Engineer: The surface our minibinder covers is mostly helical, with some loop residues, and mixes charged side chains with hydrophobic ones. It belongs to a carboxymuconolactone decarboxylase family protein from Flaviflexus.

The target sequence is: MEKPGRLYIDRQHPLAYRSALEFVDTVKKIADEAGLGRDLVELINVRCSQINRCPSCLKAHVPQLVRAGIDATKIAVIPAWRDVALFSAEERAVLEMAELATELPQARDADARYDEIASVLTPDQVSAAAWIAVAINAFNRISILSGHPVR

The starting binder is: LLRQFQQELKARQASYADLDRQAEEALASGSGKMPATREAAFDLLLLVFSAMEQLEDQVRQAKADGDPQAEADYQQVYKQFDDLAGDISALLRV

Structure prediction before any mutation:
């Protein structure tokens, strides 16, 4: 059901949305060049979207995890990633970055958590993971403020 | 006028299906190099947005005219364009 009186800000100002999509292209290229695989990128997208409770974003990105080869059980336990032995060191690092970036400014132990991420990922990968988290958080906000339905 | 929107929806859905296939093919190749397909998807999205705006005007006019059947018919086509906008946006996301 549509949310009454809610404007889609992407439809209202499509040139701003175009600029955001161009930004996404740059961020995807950075991630690709850093060797941050599509599976790791989509883990960030899904985890940020879970924390922000963006239903349209989850509808868009959960299938991309499946295409990247992550099975349904592993996807289902993403919110509990700290408590299961299903995630590699690199997967844990990008999940930590997703949480750290999304929790700002209330993030606890931010410097120590950053240091843990940087102990696993290369500097290019740390930067790429952070940029992916920034990008998906922006798109979470576009969709939530617009009230985009689950399609 | 309603038929005109219905014909446009059909054309835009076909354009989307072609772009979706192209996106799937690029993903299978592992390239991610789709600037022309991305530009075409955004152009299609603008056309869909324009149709949604026009359909909102028709819904308002039907309501002002006291024509609930026309109002319902235009609302249905609006929803179909909105669904299509969501599909196109999914091709363009992070």
């Amino acid at each position: 059901m549509e949310k009454p009186g809610r404007l889609y800000i992407d439809r209202q100002h499509p040139l701003a949305y175009r600029s955001a999509l161009e930004f996404v292209d740059t961020v995807k290229k950075i991630a690709d060049e850093a060797g941050l695989g599509r599976d790791l990128v989509e883990l960030i997208n899904v985890r940020c979207s879970q924390i922000n409770r963006c239903p349209s974003c989850l509808k868009a990105h959960v299938p991309q995890l499946v295409r990247a080869g992550i099975d349904a059980t592993k996807i289902a336990v993403i919110p509990a990633w700290r408590d299961v032995a299903l995630f590699s060191a690199e997967e844990r690092a990008v999940l930590e970055m997703a949480e750290l970036a999304t929790e700002l400014p209330q993030a606890r132990d931010a410097d120590a958590r950053y240091d843990e991420i940087a102990s696993v990922l290369t500097p290019d990968q740390v930067s790429a993971a952070a940029w992916i988290a920034v990008a998906i958080n922006a798109f979470n906000r576009i969709s939530i403020l617009s009230g985009h339905p689950v399609r | 006028l309603l038929r005109q929107f219905q014909q446009e929806l059909k054309a835009r859905q076909a354009s989307y299906a072609d772009l979706d296939r192209q996106a799937e093919e690029a993903l299978a190749s592992g390239s991610g190099k789709m600037p022309a397909t991305r530009e075409a998807a955004f152009d299609l999205l603008l056309l869909v947005f324009s149709a949604m705006e026009q359909l909102e005007d028709q819904v308002r006019q039907a309501k002002a005219d006291g024509d609930p059947q026309a109002e319902a018919d235009y609302q249905q086509v609006y929803k179909q364009f909105d669904d299509l906008a969501g599909d196109i946006s999914a091709l363009l996301r992070v």

Analyst: Every structure and binding effect we discuss is inferred by computation, and none is measured. The binder engages mainly through its second and third helices. Each design is compared with its parent, the best design up to that point.

Engineer: What does V to R at position 94, the binder's C-terminus, do?

Analyst: It ranks about the same, so the parent stays. R94 keeps valine's backbone hydrogen bond to target R38, adds one to K28 and rests against Q64. It also brings a positive charge near target R67, which may offset those gains.

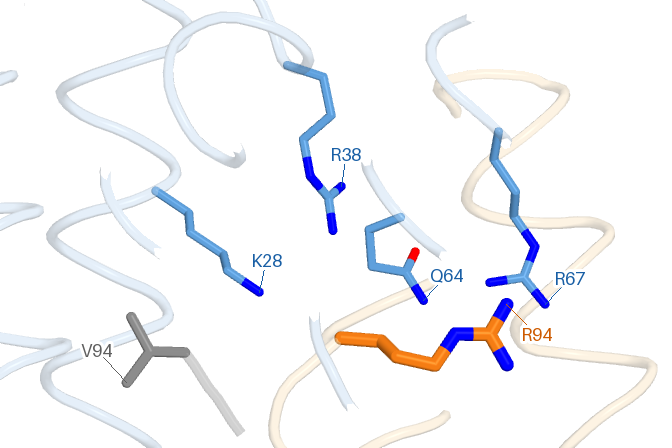
V to R at position 94 near target K28, R38, Q64 and R67, with the old side chain gray, the new one orange and target residues blue. Only one of the repeated predictions is pictured each time, with dashes for its possible hydrogen bonds; a bond that most other predictions lack is treated as absent in the text.

Engineer: And F to S at position 49, in the second helix?

Analyst: The predicted effect is negative. F49 lies against target D10 and R11, whereas the serine design cannot be placed reliably. A small polar side chain probably cannot cover what the ring does.

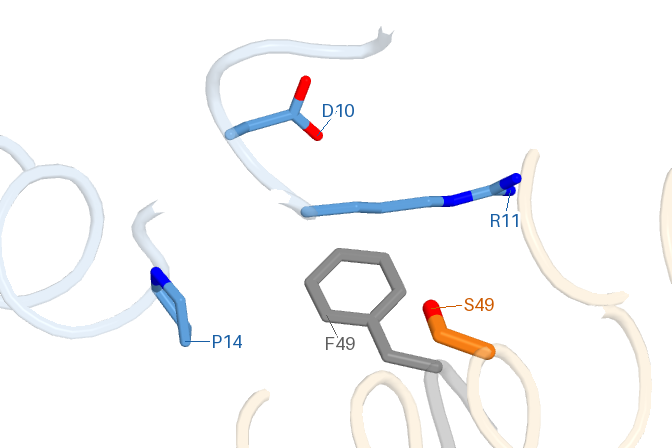
F to S at position 49, with target D10, R11 and P14.

Engineer: What about F to W at position 49?

Analyst: This is a far better predicted binder and becomes the parent. Tryptophan stays against target D10 and R11 and also reaches Y17, which binder L45 stops touching. Its larger ring system seems to cover this patch more fully.

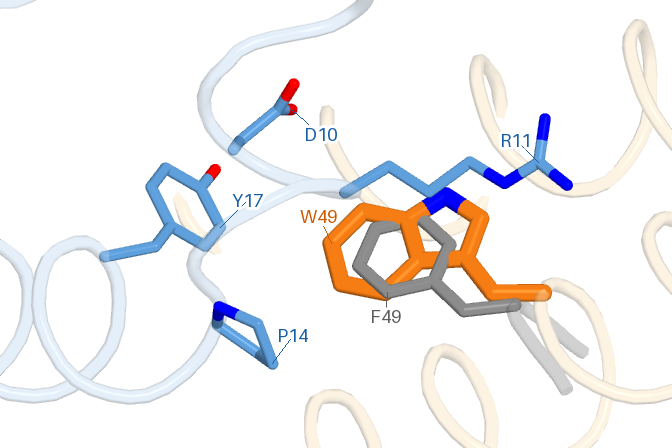
F to W at position 49, with target D10, R11, P14 and Y17.

Engineer: How does D to L at position 82, in the third helix, fare?

Analyst: It ranks lower, and D82 stays. Aspartate hydrogen-bonds to target Y8 and forms a salt bridge with R151. Leucine still touches Y8 but can make neither polar interaction, which is the likely cost. Binder W49 also loses touch with target Y17.

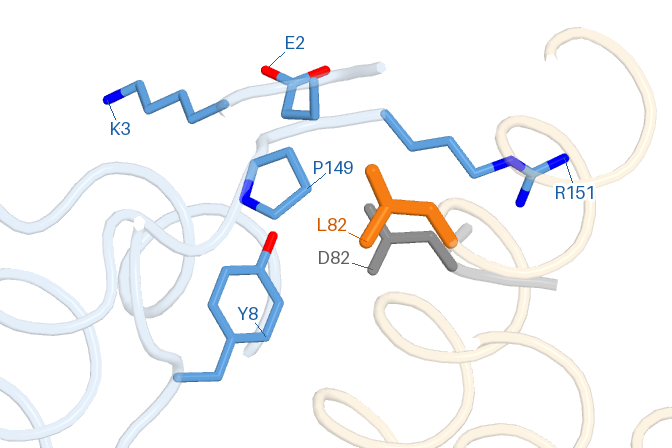
D to L at position 82, with target E2, Y8 and R151.

Engineer: What comes of E to S at position 71, earlier in that helix?

Analyst: The ranking is essentially unchanged, so we keep the parent. Neither side chain has a lasting contact with the target, and the small rearrangements elsewhere appear to matter little.

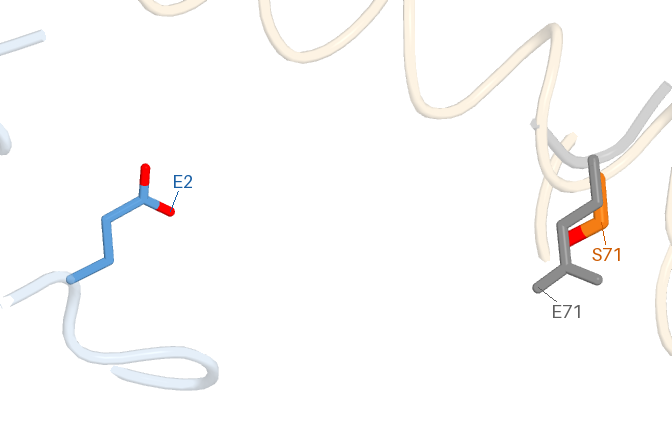
E to S at position 71, with target E2.

Engineer: And Q to H at position 75, one turn along?

Analyst: The predicted effect is neutral, and Q75 stays. Neither glutamine nor histidine engages the target steadily, so the new ring presumably has little to contribute.

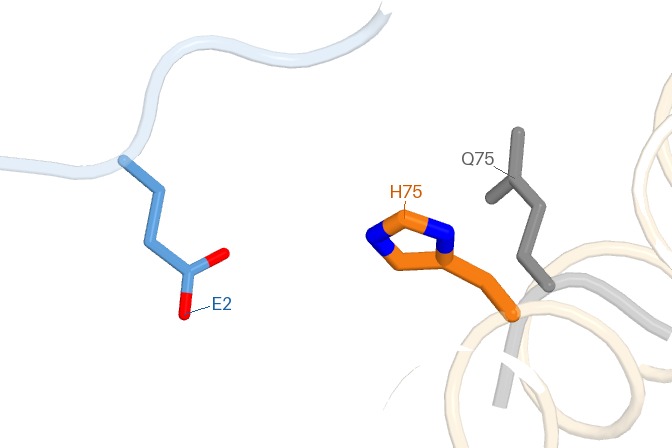
Q to H at position 75, with target E2.

Engineer: Back in the second helix, what about F to D at position 42?

Analyst: That gives a poorer predicted binder, so F42 remains. The ring spreads over target P14, Y17, R18 and L21, and aspartate trades all of that for a salt bridge with R18. The charge pair apparently cannot make up for the lost nonpolar coverage.

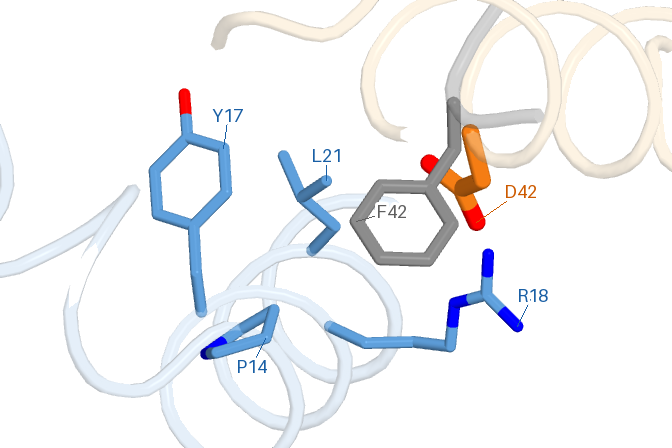
F to D at position 42, with target P14, Y17, R18 and L21.

Engineer: What happens with S to K at position 89, in the third helix?

Analyst: The design ranks higher, and K89 joins W49 in the parent. Serine only grazes target Y17. Lysine lies along target Y17 and H148, hydrogen-bonds to H148 and forms a salt bridge with D10. It plausibly suits the site by offering both a long hydrocarbon stem and a positive tip. Binder W49 now touches target P14 too.

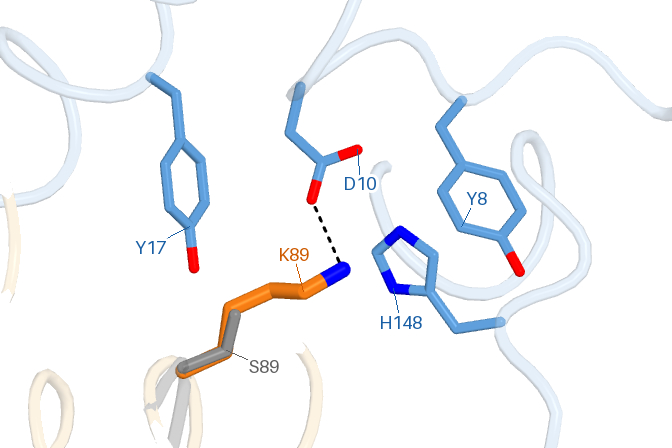
S to K at position 89, with target D10, Y17 and H148.

Engineer: How about W to Q at position 49?

Analyst: The predicted effect is negative. Tryptophan spans target D10, R11, P14 and Y17, while glutamine retains only R11. A slim, flexible amide seems a poor substitute for a broad ring.

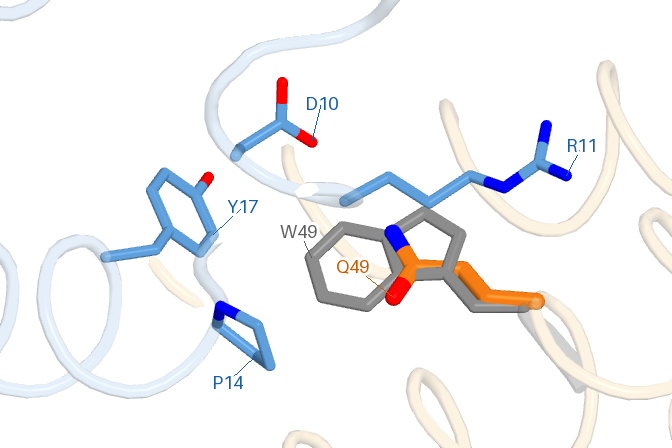
W to Q at position 49, with target D10, R11, P14 and Y17.

Engineer: And W to I at position 49?

Analyst: It ranks far lower, so W49 stays. Isoleucine also touches only target R11, suggesting that hydrophobicity without a wide, flat shape is insufficient. The contacts don't explain why it falls further than glutamine.

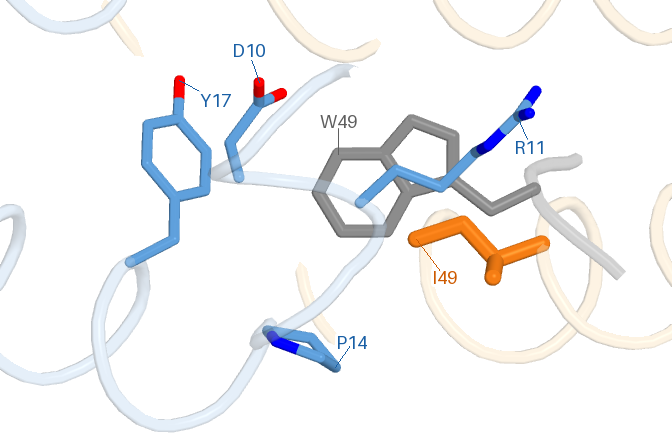
W to I at position 49, with target D10, R11, P14 and Y17.

Engineer: What does a charge reversal in the second helix do, E to K at position 39?

Analyst: The design ranks level with the parent and isn't carried forward. Glutamate pairs with target R18, whereas lysine finds no stable partner. That salt bridge appears dispensable, perhaps because water competes for both charges.

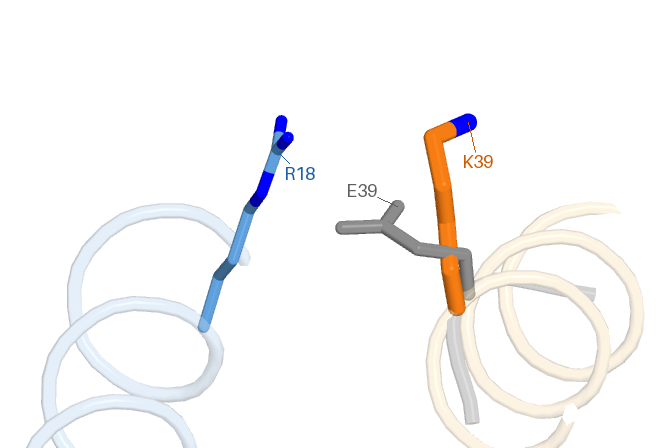
E to K at position 39, with target R18.

Engineer: Suppose W to Q at position 49 comes together with R to L at position 93, at the end of the third helix.

Analyst: The result is a far poorer predicted binder, and the parent stands. Q49 hydrogen-bonds to target D10 and touches R11, but gives up P14 and Y17. L93 keeps the backbone hydrogen bond to target K28 and the contact with H61, and adds A60, but loses arginine's contact with F139 and hydrogen bond to S143. The binder also shifts on the target. Q49 is unfavorable alone and likely contributes, but leucine's own effect isn't isolated.

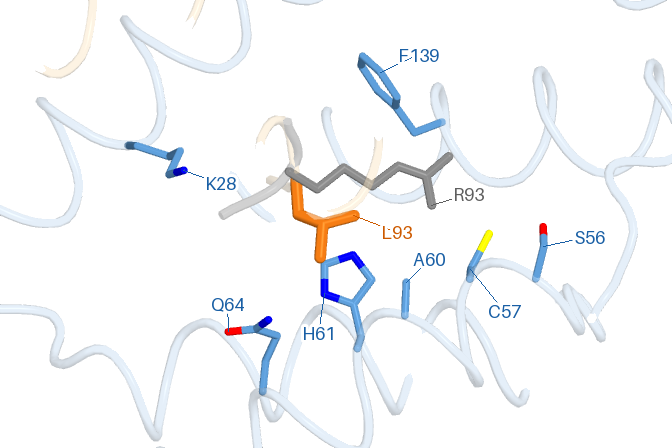
R to L at position 93, with target K28, A60, H61 and F139.

Engineer: What about R to L at position 93 with V to R at position 94?

Analyst: The predicted effect is positive, and both replacements enter the parent. L93 keeps the contact with target F139 but not those with H61 and S143. R94 loses valine's contacts with target R38 and Q64 and sits near the like-charged R67. Both positions retain backbone hydrogen bonds to target K28. These contacts don't explain the gain, and although R94 alone is neutral in the starting binder, neither replacement can take sole credit here.

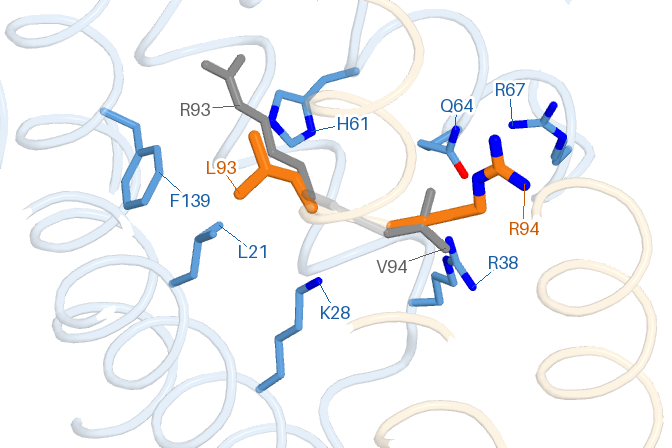
R to L at position 93 and V to R at position 94, with target K28, R38, H61, Q64, R67 and F139.

Engineer: How do A to Y at position 90 and L to M at position 92, both in the third helix, fare together?

Analyst: They rank lower, and neither is kept. Alanine touches target A60, and tyrosine extends to S56 and K59 as well. Methionine meets target L21 just as leucine does. Elsewhere, binder W49 loses target Y17. The added bulk may disturb how the binder sits, though either replacement could be responsible.

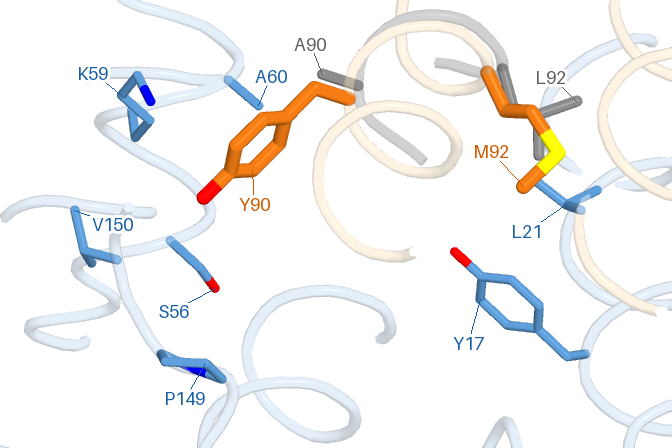
A to Y at position 90 and L to M at position 92, with target L21, S56, K59 and A60.

Engineer: What is the outcome of K to Y at position 89?

Analyst: The predicted effect is strongly negative, so K89 stays. Tyrosine touches target D10, Y17 and H148 and hydrogen-bonds to D10 and H148, but cannot supply lysine's salt bridge to D10. Binder L46, W49 and Y78 also lose contacts with target P14, Y17 and R11, respectively. Both the missing charge and the rigid ring may matter.

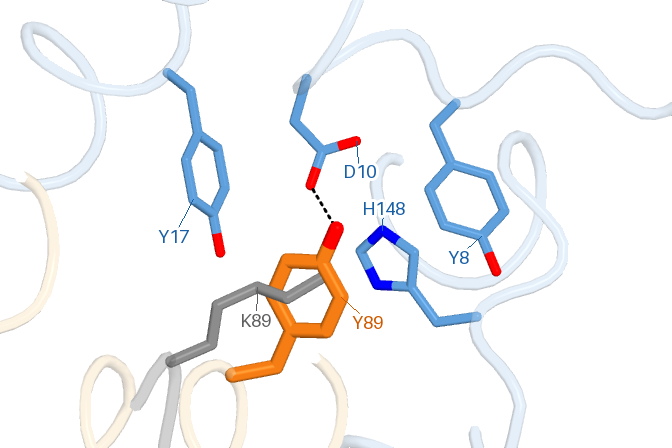
K to Y at position 89, with target D10, Y17 and H148.

Engineer: And D to S at position 82 with D to P at position 83?

Analyst: This design ranks far lower and is set aside. Both aspartates form salt bridges with target R151, and both bridges vanish. S82 hydrogen-bonds to target E2 instead of Y8, while P83 merely touches R151. Proline lacks a backbone amide hydrogen and may also strain the third helix, but the two replacements' effects can't be separated.

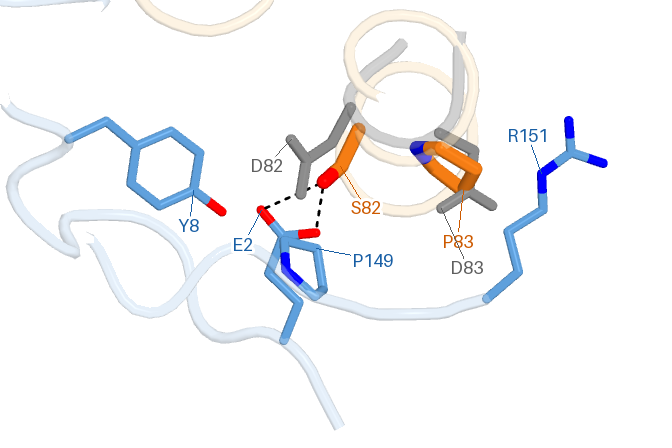
D to S at position 82 and D to P at position 83, with target E2, Y8 and R151.

Engineer: What does L to F at position 92 do?

Analyst: It makes a poorer predicted binder, so L92 stays. Phenylalanine still meets target L21 and adds a backbone hydrogen bond to K28. However, binder F42 loses its contact with L21, and binder R94 its bond to K28, so the ring may crowd its neighbors.

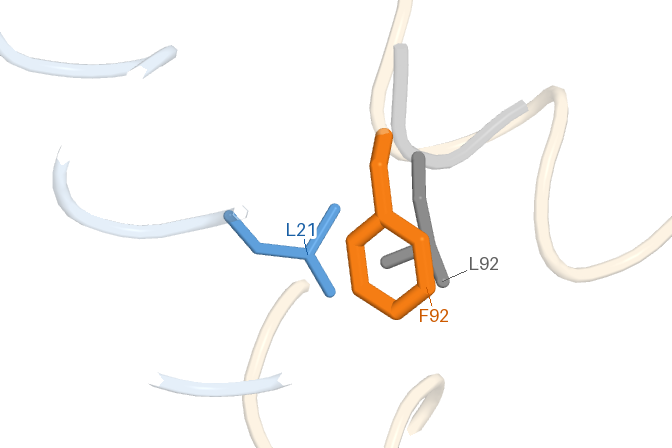
L to F at position 92, with target L21.

Engineer: Which design ranks highest overall?

Analyst: The one carrying W49, K89, L93 and R94. It is a far better predicted binder than the start, and its interface is modelled with confidence.

Its sequence is: LLRQFQQELKARQASYADLDRQAEEALASGSGKMPATREAAFDLLLLVWSAMEQLEDQVRQAKADGDPQAEADYQQVYKQFDDLAGDIKALLLR

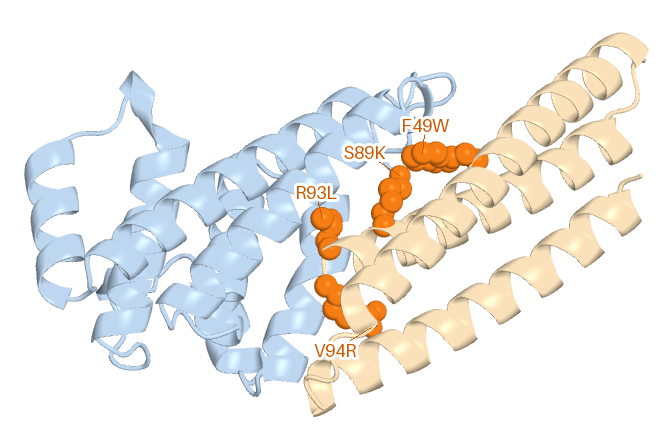
The whole final complex, with the target pale blue, the binder pale orange and side chains that differ from the start as orange spheres.

Engineer: So what does this target want from a binder?

Analyst: The predictions favor aromatic coverage from the second helix, with tryptophan at 49 over target D10, R11, P14 and Y17, and phenylalanine at 42 over P14, R18 and L21. From the third helix they favor complementary charges: lysine at 89 for target D10, and aspartate at 82 for Y8 and R151, possibly helped by binder D83. Near the C-terminus they prefer leucine at 92 against target L21, and L93 with R94 as a pair.

Binder positions 39, 71 and 75 tolerate the replacements tried. The predictions argue against serine, glutamine or isoleucine at 49, aspartate at 42, leucine at 82, tyrosine at 89 and phenylalanine at 92, and against the pairs S82 with P83 and Y90 with M92.